Researcher: Which surface does the binder cover on our target, eukaryotic peptidyl-prolyl cis-trans isomerase 11? The binder is a 70-residue minibinder, and these are the sequences.

Target: MTEYDKFAEQLRHPDNPIVFLEVTAGGAPIGTIVIELFADVTPRTAENFRQFCTGEYKKDGVPNGYKNCTFHRVIKDFMIQGGDFCNGDGTGLMSIYGSKFRDENFELKHIGPGMLSMANAGSDTNGCQFFITCAKTDFLDNKHVVFGRVLDGMLTVRKIENVPTGANNKPKLPIVVVQCGQL

Starting design: SNSFSSEDKLEGFFEFLEEKDLFDEVLDADDPEKAIKFFIRIFLKKIYGSDDVDEDEVDSLADLVMKYLQ

Modelled complex:
């Protein structure tokens, strides 16, 4: 039985990718977040995230992706945000399609905690940054593309959510994706 | 005591939004009142130290915020 098979019956669609993020806080392991990517609804958005998890995307022969990126913006009771492997501060923009790409659709909504959604700087500005909801955030519907959900490791998400933060909602200790990939 | 005037709560909420850099999330929302109520609940939990939020207080403060932003 593969790791993929452990989650297969939970998937909204049997061929959806499953990815993982292993996370440390201040160097201490805090767990692994396991995510279904909704390739059945948002295939372009899902593929962008998947390739940054696997490290398959290369720019000028150099792998680019989420390994060693941080969760740089955390707001308790709202969401945790990460994926800026370019600049680490929320200003980075890169996708497997070039710089930015269009909002694929808004079919899926922010229905509760554990939804995976694209961070952006307005319409059609998706890149590498993403957030995971810590509550129902339906005021974000139709502004942010929902493309996945947490299958396992919501406790890890809650640990990140509760880290003390300083200026600009930045965690006071580094929250690092030390390993990531596809199941 | 956790007794706050309506003016104190309004000022405190705007300070909370500024501190958390959340004004854009409110102003850009398709339904700004829904966004405002969402963040008011977080604010009230913080100032009262309790997860039990009085929804009448949420509605009252949201009405004040909406009037100010017009």
């Amino acid at each position: 039985m593969t790791e993929y098979d452990k989650f297969a019956e939970q998937l909204r669609h049997p061929d959806n990718p499953i990815v993982f993020l292993e996370v440390t806080a201040g160097g201490a392991p805090i767990g692994t977040i396991v995510i279904e990517l909704f390739a059945d609804v948002t295939p372009r958005t899902a593929e962008n995230f998947r390739q940054f998890c696997t490290g398959e995307y290369k720019k000028d022969g150099v792998p680019n992706g989420y390994k060693n990126c941080t969760f740089h913006r955390v707001i308790k009771d709202f969401m945790i945000q990460g994926g800026d492997f370019c600049n680490g501060d929320g200003t980075g923009l890169m996708s497997i399609y070039g710089s930015k790409f269009r909002d694929e659709n808004f079919e899926l909504k922010h229905i509760g905690p554990g939804m995976l959604s694209m961070a952006n700087a307005g319409s059609d500005t998706n890149g590498c940054q993403f957030f995971i909801t810590c509550a129902k955030t339906d005021f974000l519907d139709n502004k942010h593309v929902v493309f996945g959900r947490v299958l396992d490791g919501m406790l890890t998400v809650r640990k990140i959510e509760n880290v003390p933060t300083g200026a600009n909602n930045k965690p006071k200790l580094p929250i690092v994706v030390v390993q990531c990939g596809q199941l | 005591s956790n007794s706050f005037s309506s003016e104190d709560k309004l000022e405190g909420f705007f300070e909370f939004l500024e501190e958390k850099d959340l004004f854009d999330e409110v102003l850009d929302a398709d339904d700004p009142e829904k966004a405002i109520k969402f963040f008011i609940r977080i604010f009230l939990k913080k100032i009262y130290g309790s997860d039990d939020v009085d929804e009448d207080e949420v509605d009252s403060l949201a009405d004040l915020v909406m009037k100010y932003l017009q």

Modeller: It covers a patch of strands, loops and a short helix. The target offers hydrophobic I75, F78 and F139, bordered by charged R73, D77, D138 and K143 and polar N169. All structures and changes in binding here are computed, not measured. The starting design is our first reference, and each design is compared with the best one before it.

Researcher: Does E19D leave binding unchanged?

Modeller: Yes, it is predicted to be about the same. Binder position 19, in helix 1, has no lasting target contact as either glutamate or aspartate, so shortening it plausibly matters little. The reference stays.

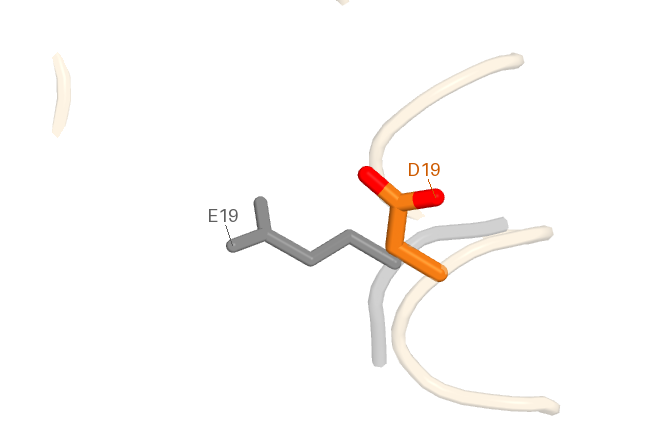
E19D, with no target residue near enough to draw; close-ups show the old side chain in gray, the new in orange and target residues in blue. In every panel, a dashed line is a polar contact in that particular model; the discussion ignores those that don't recur across predictions.

Researcher: Tell me what F38H does to affinity.

Modeller: It lowers predicted affinity. In helix 3, the binder's F38 rests against target F78, A135, T137 and F139. Histidine keeps only F139 and adds a hydrogen bond to the target's D77 backbone, while contacts shift around binder D30 and K34. A smaller, polar ring probably fills this hydrophobic site less well. We keep phenylalanine.

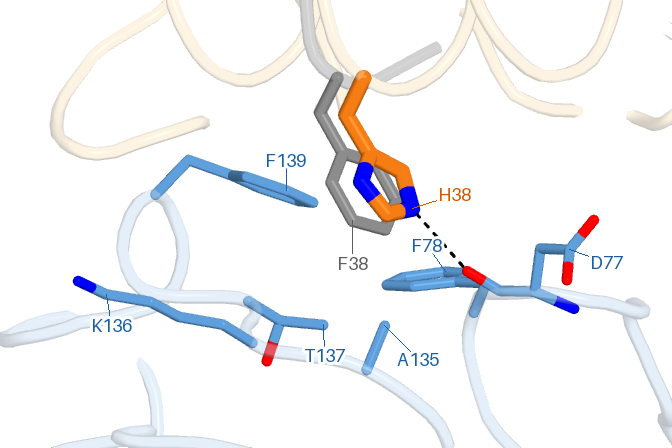
F38H with target D77, F78, A135, K136, T137 and F139.

Researcher: What is the expected outcome of K20H with D30S?

Modeller: Probably unchanged binding. In helix 1, binder K20 hydrogen-bonds through its backbone to target N169. Histidine adds side-chain contact there and a backbone bond to target R73. In the binder's loop, S30 trades a salt bridge with target K143 for bonds to the target backbone at F139 and D141. Gains and losses may cancel, and neither substitution is kept.

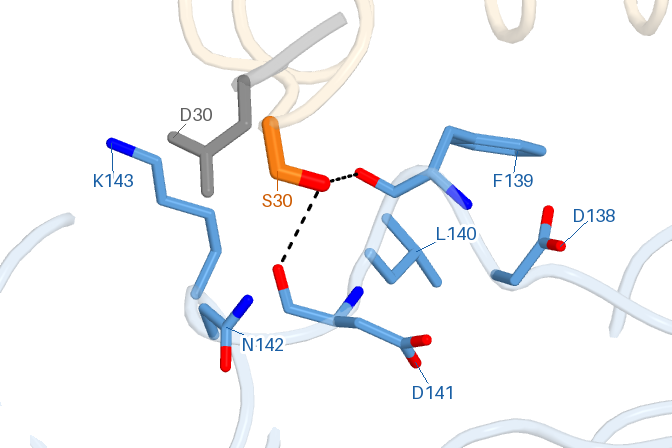
D30S with target D138, F139, L140, D141, N142 and K143.

Researcher: Could you say whether D28S with I42L is favourable?

Modeller: Neutral, by prediction. Binder S28, in helix 2, makes a backbone hydrogen bond to target K143, which aspartate only grazed. In helix 3, leucine lies against target D77 as isoleucine did, fitting for so similar a side chain. Binder E25 loses its salt bridge to target R73. The reference stands.

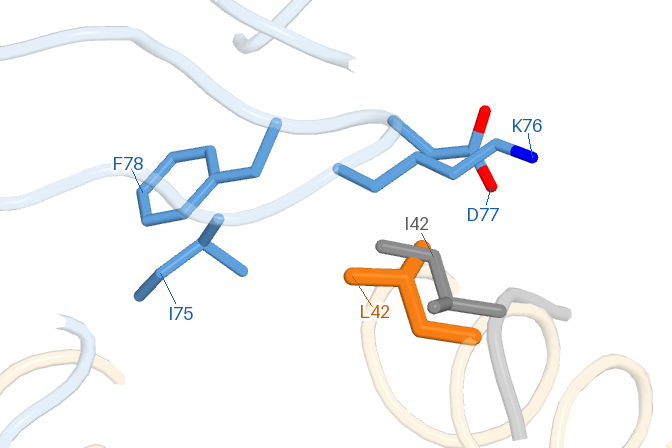
I42L with target I75, K76, D77 and F78.

Researcher: Quick check on K20S: gain, loss, or wash?

Modeller: A large predicted gain, giving a new reference. The binder's serine hydrogen-bonds to target N169, and the backbones of binder S20 and D21 bond to target R73. Binder E25 moves from target R73 to H144, and binder D30 gains target N142. A small polar side chain may let this end of helix 1 settle better. Histidine also reached R73 and N169 without an overall gain, though alongside D30S, so those bonds may not be the whole explanation.

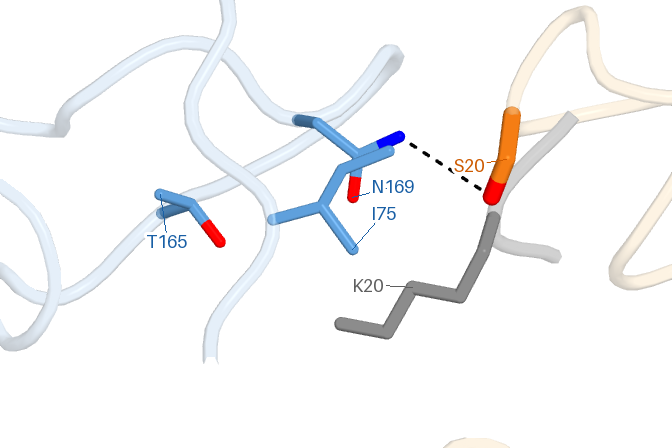
K20S with target I75, T165 and N169.

Researcher: Does E25N with K46R leave binding unchanged?

Modeller: No, predicted binding goes up. In helix 2, binder position 25 gives up its hydrogen bond and packing with target H144 and nestles against target L140. In helix 3, K46 had no consistent partner, whereas arginine, with its longer reach, hydrogen-bonds to target N169. Either substitution could be responsible. Both join K20S in the reference.

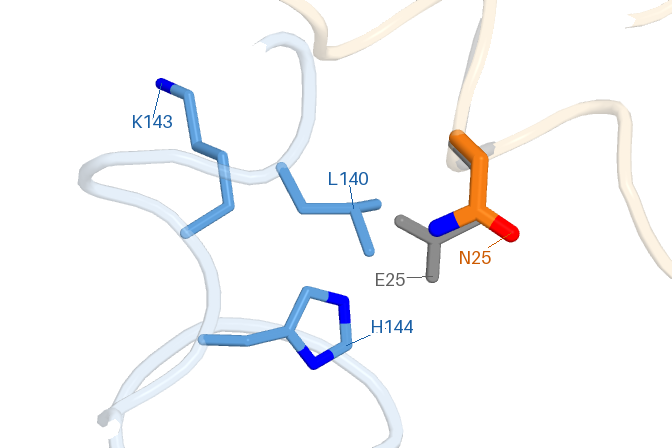
E25N with target L140, K143 and H144.

Researcher: Tell me what D30Q with K45Y does to affinity.

Modeller: It lowers predicted affinity sharply. Binder Q30 keeps the hydrogen bond to target N142 but, being neutral, loses the K143 salt bridge. In this reference, binder K45 in helix 3 pairs with target D77, while tyrosine merely brushes target K76. Losing charge pairs on both sides of the patch probably hurts, and we keep neither substitution.

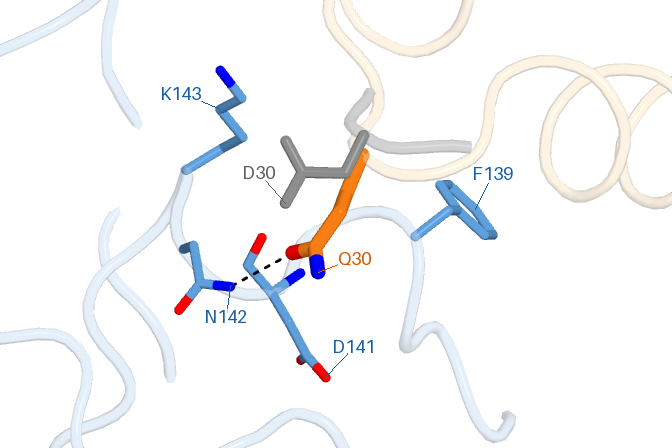
D30Q with target F139, D141, N142 and K143.

Researcher: What should we expect from A35K with K45S?

Modeller: Probably much weaker binding, with no reliable bound arrangement to inspect. The binder's A35, in helix 3, sits against target F139, where a long, charged lysine may not fit. Serine also cannot replace the salt bridge from binder K45 to target D77. Either could be to blame, and the reference holds.

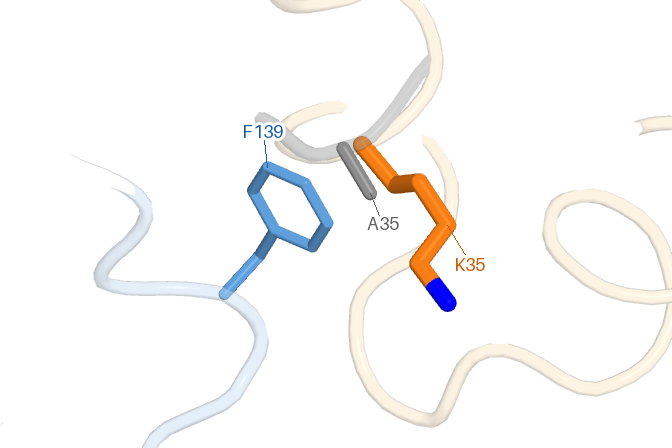
A35K with target F139.

Researcher: Is K34R with F39V a favourable change?

Modeller: No, it is predicted to be strongly unfavourable and is dropped. Both sit in binder helix 3. Arginine preserves the salt bridge to target D138 but not lysine's packing there. Valine no longer reaches target F78 and F139, which phenylalanine touched, and binder L22 loses target I75. I suspect the lost aromatic bulk, although the pair does not isolate it.

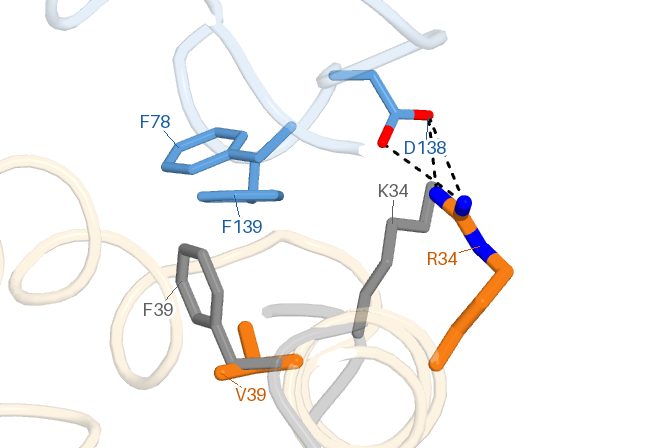
K34R and F39V with target F78, D138 and F139.

Researcher: D28S with F38H: gain, loss, or wash?

Modeller: A predicted loss, so the reference stays. Binder position 28 bonds to target K143 through its backbone with either side chain. Binder H38 again trades packing against target F78, A135 and T137 for a bond to the D77 backbone. Since F38H alone also lowered predicted binding, it is the likelier cause.

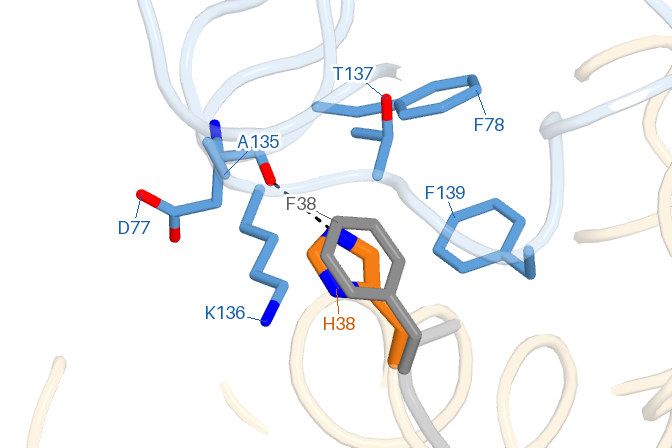
F38H with target D77, F78, A135, K136, T137 and F139.

Researcher: Does D28N with F38R leave binding unchanged?

Modeller: No, predicted binding falls steeply, and the binder cannot be placed with confidence. Asparagine could in principle keep position 28's backbone bond to target K143. Arginine puts a charge where binder F38 lay among hydrophobic target groups, which seems the greater disruption. Neither is carried forward.

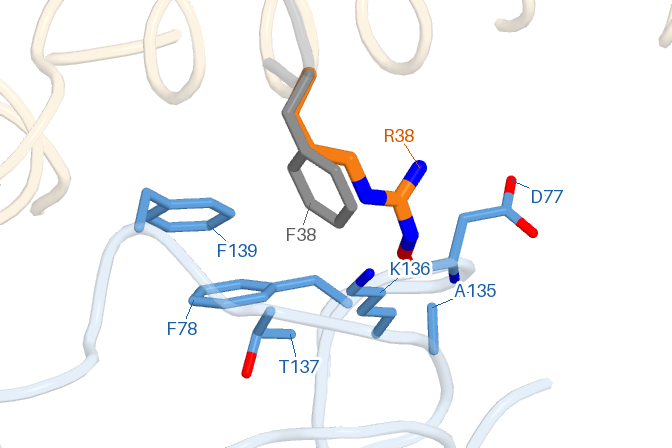
F38R with target D77, F78, A135, K136, T137 and F139.

Researcher: Tell me what K34N with F38D does to affinity.

Modeller: It greatly lowers expected affinity, again leaving no trustworthy complex. Binder N34 lacks the charge that paired with target D138. Aspartate at binder position 38 removes the ring and would bring a negative charge near target F78 and F139. Both could contribute, and the reference is unchanged.

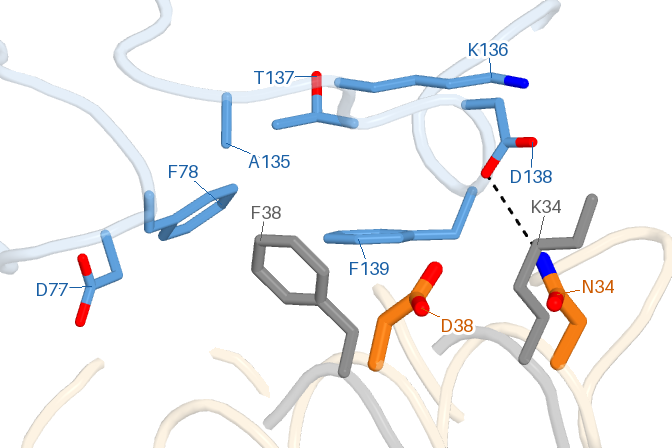
K34N and F38D with target D77, F78, A135, K136, T137, D138 and F139.

Researcher: What is the expected outcome of S20K with D30F?

Modeller: Probably far weaker binding. Restoring the binder's lysine loses the bond to target R73 and leaves only a backbone bond to N169. Binder F30 leans on target K143 but offers neither aspartate's salt bridge nor its hydrogen bond to N142. Undoing K20S likely explains some of the drop, so phenylalanine's share is uncertain. We keep neither.

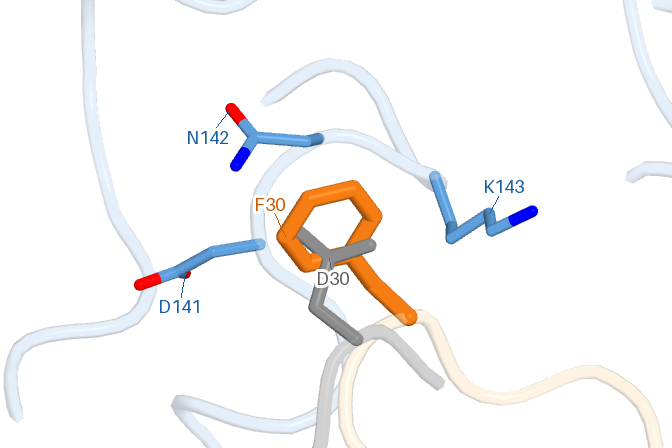
D30F with target D141, N142 and K143.

Researcher: Could you say whether A29K with I42H is favourable?

Modeller: Very unfavourable, by prediction, and the binder's position is too uncertain to read contacts from. Its loop residue A29 only skims target F139, while its I42 lies against target I75 and D77. Lysine may crowd the loop, or polar histidine may suit I75 poorly. The reference remains.

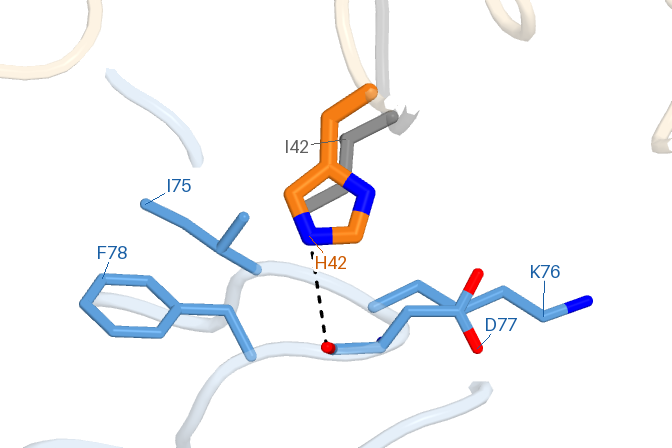
I42H with target I75, K76, D77 and F78.

Researcher: Quick check on L22I: gain, loss, or wash?

Modeller: A predicted loss. In helix 2, binder L22 fits against target I75 and F78, whereas isoleucine makes only glancing contact with them and R73. Binder D30, K34 and F38 also shed contacts. The two side chains are equal in size, so branching nearer the backbone probably spoils the fit. Leucine stays.

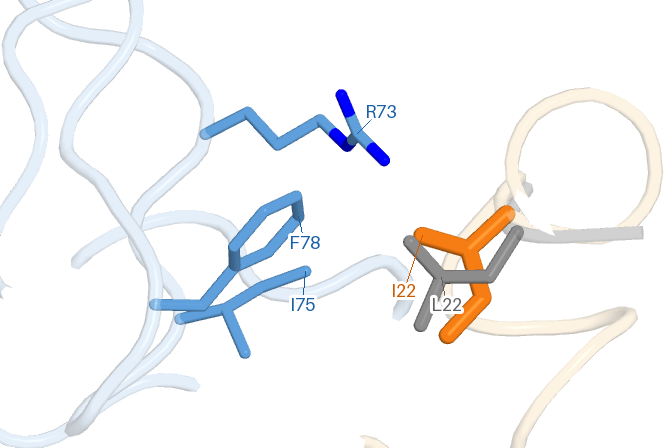
L22I with target R73, I75 and F78.

Researcher: Does S20H with D51P leave binding unchanged?

Modeller: No, predicted binding drops a long way, and neither is kept. Binder H20 retains the bonds to target R73 and N169 and also presses against N169, but binder R46 loses that partner and binder I42 loses target I75. In a binder loop, proline gives up D51's faint contact with target K76. Histidine may displace R46, or proline may strain the loop; the contacts do not settle which.

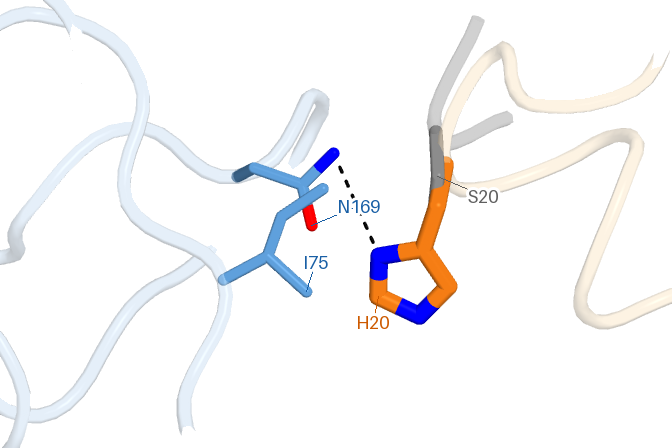
S20H with target I75 and N169.

Researcher: Which design is best overall, and what does this target want?

Modeller: The best carries K20S, E25N and K46R, with a confidently modelled interface and much better predicted binding than the start.

Final design: SNSFSSEDKLEGFFEFLEESDLFDNVLDADDPEKAIKFFIRIFLKRIYGSDDVDEDEVDSLADLVMKYLQ

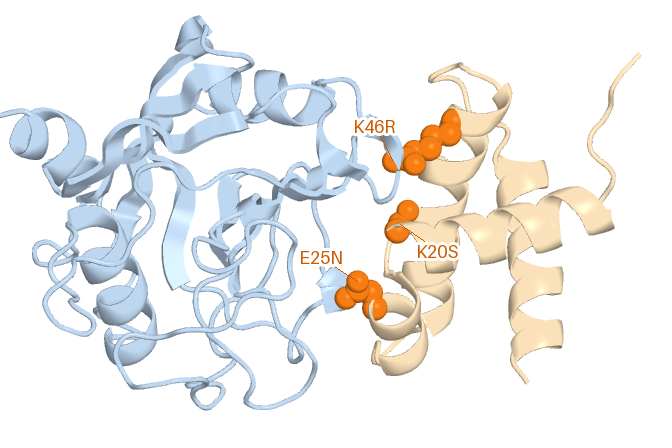
The whole final complex, with the target in pale blue, the binder in pale orange and side chains that differ from the start as orange spheres.

The predictions favor a hydrophobic centre on the binder: phenylalanines at 38 and 39 against target F78 and F139, leucine at 22 against target I75 and F78, a small alanine at 35, and an aliphatic residue at 42.

Around it, they favor serine at binder position 20, bonding to target R73 and N169, which gives the clearest single gain. Binder N25 beside target L140 and R46 reaching target N169 are supported as a pair. The best design also matches charges, with binder D30, K34 and K45 facing target K143, D138 and D77, though these are only ever changed in combination, and the D30S design loses nothing overall.

The predictions argue against polar or charged residues at binder position 38 and isoleucine at 22. Less certainly, they argue against shrinking position 39, putting lysine at 35 or removing the positive charge at 45.